The target was a bacterial DUF5675 domain-containing protein.

Target sequence: MTVHDFPRETLTLKRIRSGDDGVFGHLFRSKEQLGVTCEDPWNDNRRGKSCIPTGRYLCVPHSGTKYKGVWEVNGVPGRSAILIHAGYTIDDTQGCILVGQTFGYLSEKPAVLNSRLTLAKLKKLLPDQFILGIQDATNLKPSKE

Starting minibinder: QTEEEKLKKEIKELYKDLAENYDKMDQEEFDKKAEEIIKEIEKNPKLKEYFDKIIKEGLKDPDAGFEFWKMIQ

Predicted starting complex, target first:
């Protein structure tokens, strides 16, 4: 008899708004919105400059010392040390994923707010490992007149 | 002043120090101050209710969230 693990949790990061000031999205577990996200604009998957490609990624606890209580996103082509961590605007990330409670505005830039509290909440709510599915929905909303 | 305008002004006052000084803070200091603000909001039921409403609206519409917080500064 195989030892059958429970299915890993799957989160969805749905990117809904893109601009030079960041890529912003929703973070879901099933139909429950857990928070919002901020990522760098897409820049050809360049290390340190770009958000990561859409896809499904295994997230695991990060073992570094600078960021405690965060996840590392594994399996990103051509990338390493992609973290889910606390921060506010694209100035706080170099290709990583910032989480927050709501979309906001800080020092002339769109932002995510209450980021550290959101990360702590996720840490209590989520298992050590989960699947992150990243989707791009930035072109699905008609915004014209 | 309406009650909503008073509550908005209270939130603006709570976030004033962060908004003016974020570029002089490291991330840990900023996060600590933000946590303190949330705790203050939670002590006041009317303010918490208003804040939760703003959070909910911003979660649905990024531009609404950006616009509110832009006004707070």
């Amino acid at each position: 008899m195989t030892v059958h693990d429970f299915p890993r949790e799957t989160l969805t990061l749905k990117r809904i708004r893109s601009g030079d000031d960041g890529v912003f999205g929703h973070l879901f577990r099933s139909k429950e919105q857990l928070g919002v996200t901020c990522e760098d604009p897409w820049n050809d998957n360049r290390r340190g400059k770009s958000c990561i490609p859409t896809g499904r990624y295994l997230c695991v606890p990060h073992s570094g010392t600078k960021y405690k209580g965060v996840w590392e996103v594994n399996g990103v082509p051509g990338r390493s040390a992609i973290l889910i961590h606390a921060g506010y605007t694209i100035d706080d990330t170099q290709g990583c994923i910032l989480v927050g409670q709501t979309f906001g505005y800080l020092s002339e830039k769109p932002a995510v707010l209450n980021s550290r509290l959101t990360l702590a909440k996720l840490k209590k709510l989520l298992p050590d490992q989960f699947i992150l599915g990243i989707q791009d929905a930035t072109n699905l909303k008609p915004s014209k007149e | 002043q309406t009650e909503e305008e008073k509550l908005k002004k209270e939130i603006k006052e709570l976030y004033k120090d962060l908004a003016e000084n974020y570029d002089k803070m490291d991330q840990e200091e900023f996060d600590k101050k933000a946590e303190e603000i949330i705790k203050e909001i939670e002590k006041n039921p009317k303010l918490k209710e208003y804040f939760d409403k703003i959070i909910k609206e911003g979660l649905k519409d990024p531009d609404a969230g950006f616009e509110f917080w832009k006004m707070i500064q």

Every structure and every effect on binding described here was predicted by computer, and none was measured.

The F66Q mutant scored far below the starting design. Phe66, in the binder's fourth helix, had packed against target Arg17, Phe24, Phe103 and Pro110, whereas the mutant could not be placed reliably on the target. A polar amide was probably a poor substitute for a ring on this largely hydrophobic patch.

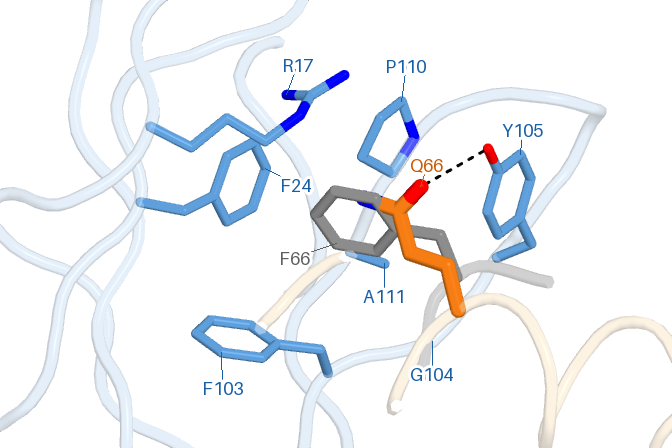
F66Q near target Arg17, Phe24, Phe103 and Pro110, with the old side chain gray, the new one orange and target residues blue. Here and below, any dashes link polar atoms that lie close in one sampled model; the text goes by what most predictions agree on, which may be fewer bonds.

Y22T left the score essentially unchanged and was not kept. Tyr22, in a binder loop, had rested on target Leu106 and Ser107, while threonine only grazed Ser107. Binder Ile55 gained a backbone hydrogen bond to target Thr102. The tyrosine's packing appeared dispensable.

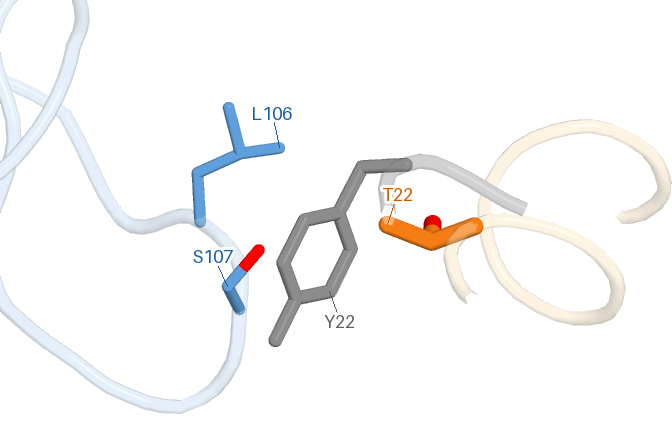
Y22T beside target Leu106 and Ser107.

E35M, in the binder's second helix, also scored level with the starting design and was set aside. Glutamate and methionine both packed on target Leu117, so the more hydrophobic side chain found no new partner.

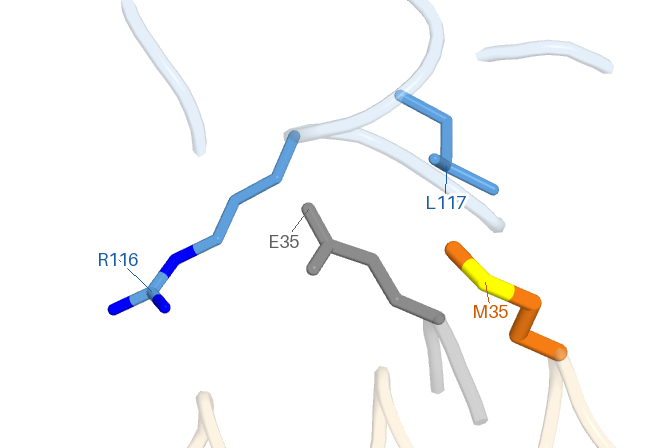
E35M with target Arg116 and Leu117.

The P62V swap made no appreciable difference and was dropped. Pro62, in the binder's fourth helix, had touched target Ile16, Arg17 and Phe103. Valine, similarly compact and nonpolar, retained Ile16 and Phe103 and lost Arg17 at no evident cost.

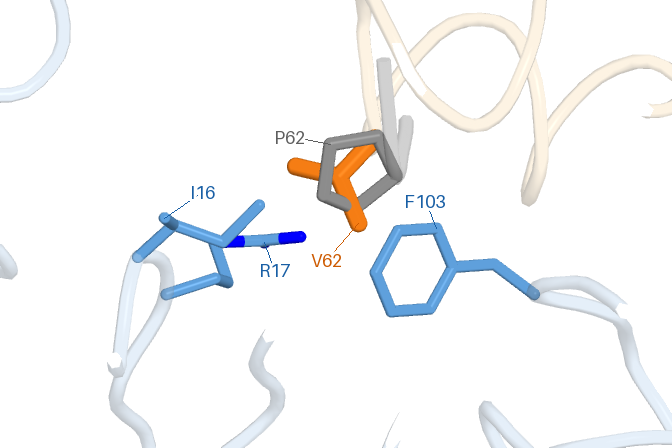
P62V near target Ile16, Arg17 and Phe103.

G58A scored about the same as the starting design, which stayed in place. Glycine and alanine at this position in the binder's third helix both made only marginal contact with target Thr102 and Phe103. The methyl group was accommodated but added little.

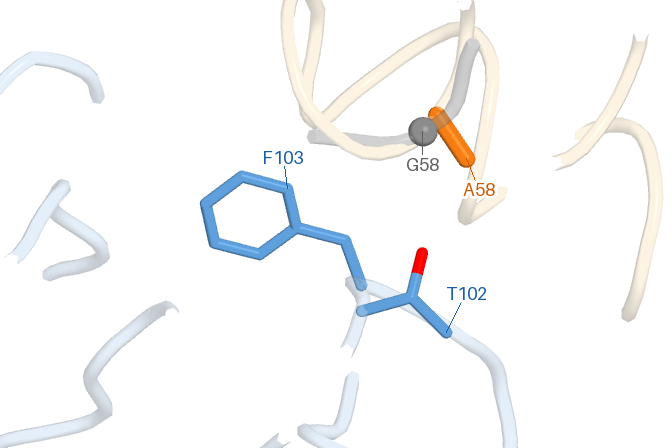
G58A next to target Thr102 and Phe103.

With K70L, the score fell far below that of the starting design. Lys70, in the binder's fourth helix, had lain against target Tyr105, and the mutant had no dependable binding pose. Lysine's long chain and positive charge can both suit an aromatic ring, but the loss of this contact did not readily explain so large a drop.

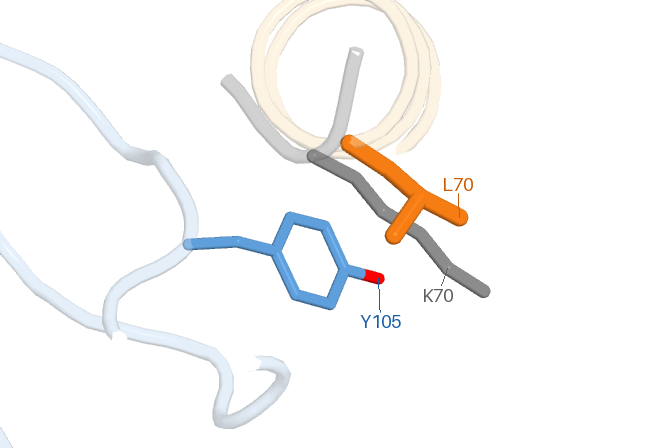
K70L with target Tyr105.

L59Q scored far above the starting design and became the working design. Leu59, in the binder's third helix, had packed on target Gln33 and hydrogen-bonded through its backbone to His26. Gln59 packed on Thr102 instead, kept the His26 bond and added bonds from its backbone to Gln33 and Thr102. Its side chain also bonded to the backbone of target Gln101, and binder Ile55 gained a backbone bond to Thr102. An amide probably suited these polar surroundings better than leucine, whose side chain cannot form hydrogen bonds.

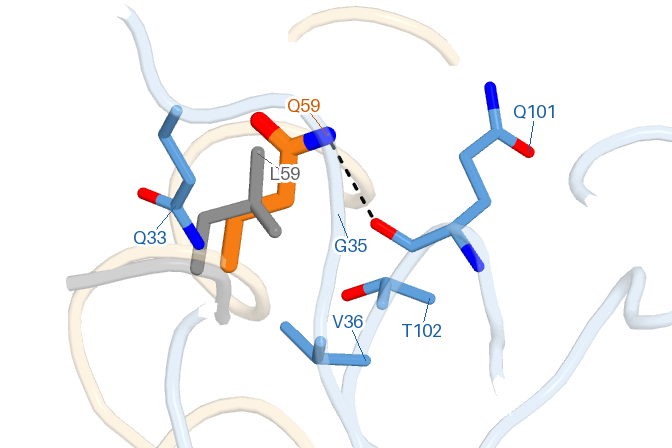
L59Q among target Gln33, Gln101 and Thr102.

The F66L mutant came in far below the working design. Binder Phe66 had been packing on target Phe24, Phe103, Gly104 and Pro110, but leucine lay against Tyr105 instead, and binder Glu35 lost its contact with target Leu117. Together with F66Q, this suggested that the patch needed the size and flat face of a ring, and that hydrophobicity alone was insufficient.

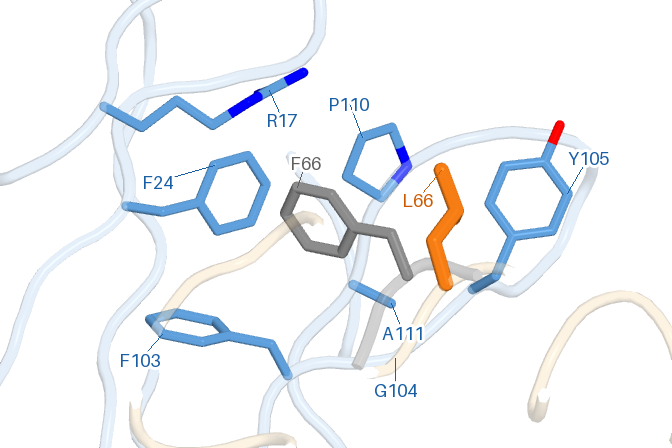
F66L near target Phe24, Phe103, Gly104, Tyr105 and Pro110.

W69F scored below the working design and was discarded. Trp69, in the binder's fourth helix, had covered target Gly104, Tyr105 and Leu113. Phenylalanine kept these partners and added Thr102, so the contacts did not account for the decline, although the broader indole may have fitted the surface more closely.

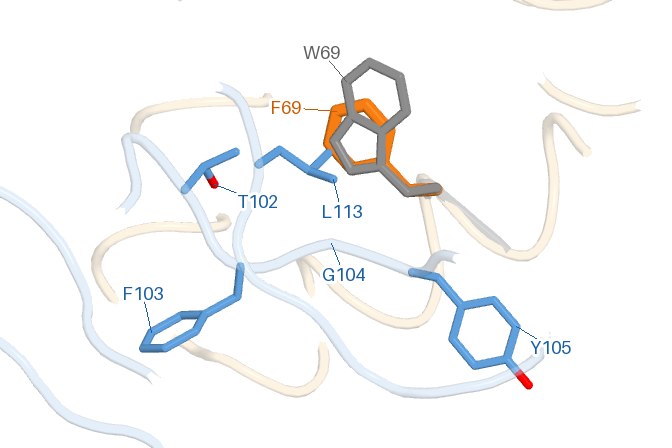
W69F against target Thr102, Gly104, Tyr105 and Leu113.

Q73F lifted the score above the working design and was carried forward alongside L59Q. Gln73, at the binder's C-terminus, had packed on target Tyr105 and hydrogen-bonded to its backbone. Phenylalanine exchanged these contacts for packing on Leu106, a natural partner for a nonpolar ring. Elsewhere, binder Gly58 formed a backbone-to-backbone hydrogen bond with target Phe103 and binder Lys60 a backbone bond to target His26, while the backbone of Gln59 lost its bond to Thr102. The gain may therefore have reflected both local packing and a resettled third helix.

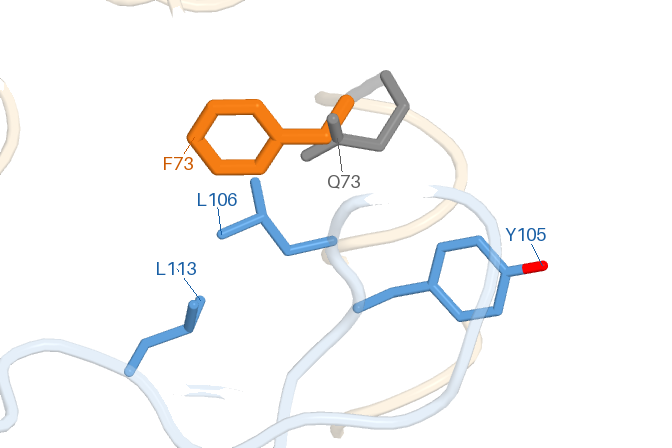
Q73F with target Tyr105, Leu106 and Leu113.

The G58F mutant scored below the new working design and was not retained. Phenylalanine made only glancing contact with target Thr102 and Phe103, and the backbone bonds from binder positions 58 and 60 to target Phe103 and His26 disappeared. The bulky ring probably hindered the close approach that these bonds required.

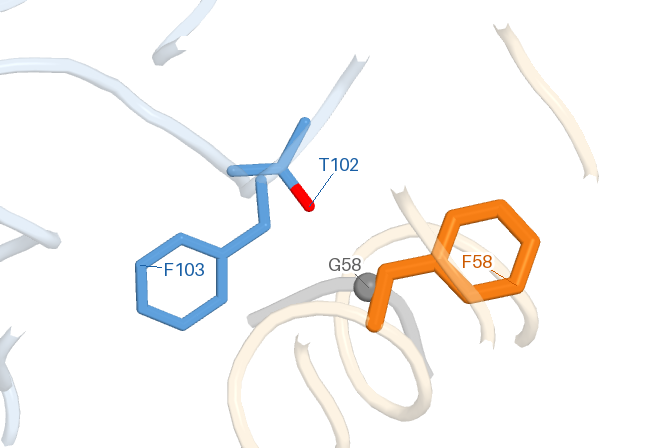
G58F beside target Thr102 and Phe103.

K60R, in the binder's third helix, scored on a par with the working design and was not adopted. Both residues bonded to target His26 through the backbone, an interaction that needs no particular side chain. Binder Phe66 lost its packing on target Gly104 without apparent penalty.

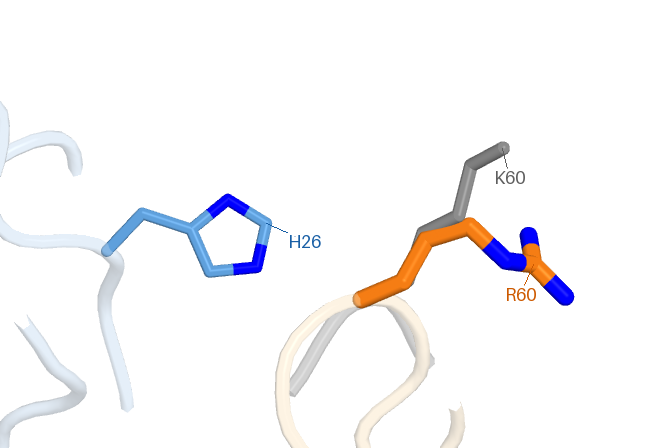
K60R near target His26.

F73V dropped the score far below the working design. Whereas binder Phe73 had packed on target Leu106, valine merely brushed Tyr105 and Leu106. Binder Gly58 also lost its bond to target Phe103, although Gln59 regained its backbone bond to Thr102. Valine was probably too short, offering neither the packing of phenylalanine nor the hydrogen bond of the original glutamine.

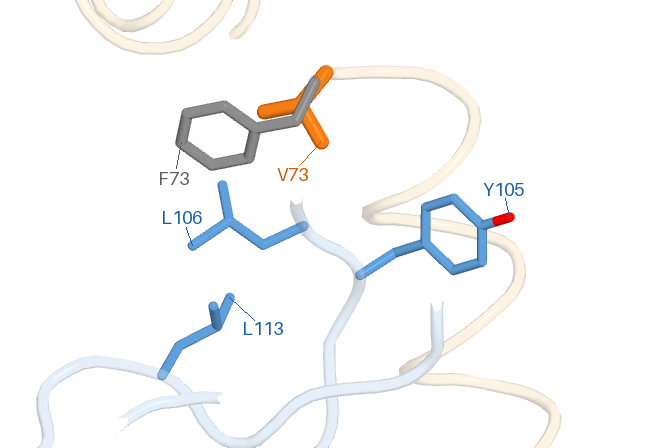
F73V with target Tyr105, Leu106 and Leu113.

G58T was indistinguishable in score from the working design, so glycine stayed. Threonine preserved the backbone bond with target Phe103 and added packing on Thr102, while binder Ile55 lost its bond to Thr102 and binder Phe66 its contact with target Gly104. Like alanine, threonine seemed small enough for a position that had not accommodated phenylalanine well.

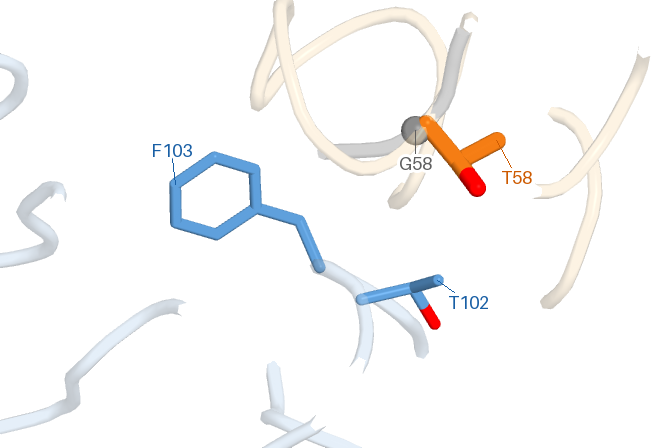
G58T next to target Thr102 and Phe103.

P62W scored above the working design and joined L59Q and Q73F. Binder Pro62 had been touching target Ile16 and Phe103, whereas tryptophan left Ile16 and spread across Arg17, Phe24, Phe103 and Pro110. Its large ring system plausibly covered aromatic surface that neither proline nor valine could span. Nearby, binder Phe66 gained packing on target Tyr105, and the backbone bond to target Thr102 passed from binder Ile55 to Gly58. Binder Gln59 packed on target Gln33 in place of Thr102 and lost its bond to His26.

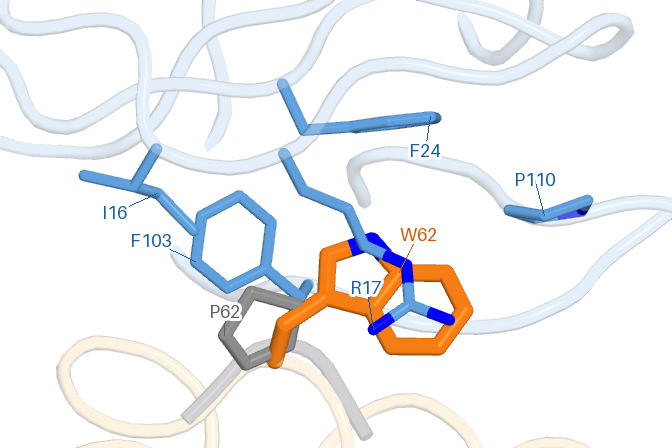
P62W among target Ile16, Arg17, Phe24, Phe103 and Pro110.

The D63Y swap left the score about where it was and was not kept. Asp63, in the binder's fourth helix, had formed a salt bridge with target Arg17, and tyrosine made no lasting contact with the target. The salt bridge thus appeared to contribute little, at least with Trp62 packed against the same arginine.

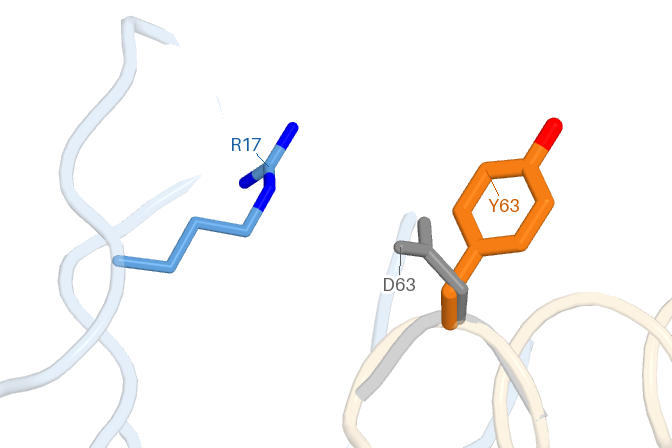
D63Y near target Arg17.

The best design overall was L59Q+Q73F+P62W, which scored far above the starting design and had a confidently predicted interface.

Final sequence: QTEEEKLKKEIKELYKDLAENYDKMDQEEFDKKAEEIIKEIEKNPKLKEYFDKIIKEGQKDWDAGFEFWKMIF

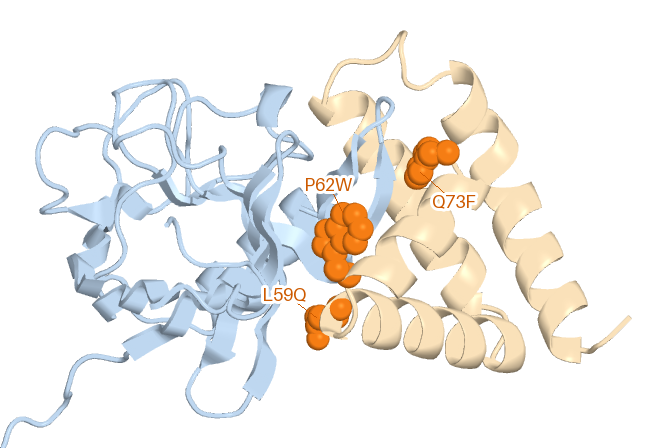
The final complex, with the target pale blue, the binder pale orange and the side chains that differ from the start shown as orange spheres.

The predictions favored a binder that laid aromatic side chains along the target's hydrophobic surface: Trp62 over Arg17, Phe24, Phe103 and Pro110, Phe66 on Tyr105 and Pro110, Trp69 on Gly104, Tyr105 and Leu113, and Phe73 on Leu106. They also favored glutamine at binder position 59, hydrogen-bonding near target Gln33 and Gln101, and lysine at position 70 against Tyr105. Position 58 was best kept small enough for its backbone to reach target Phe103. Binder Gln27, Phe30 and Asp31 contacted target Tyr88 in both the starting and final designs, but their importance was not tested, and the swaps tried at positions 22, 35, 60 and 63 were neutral. The changes to avoid, on these predictions, were smaller or polar replacements for Phe66, a smaller ring at 69, leucine at 70, a short side chain at 73 and a bulky ring at 58.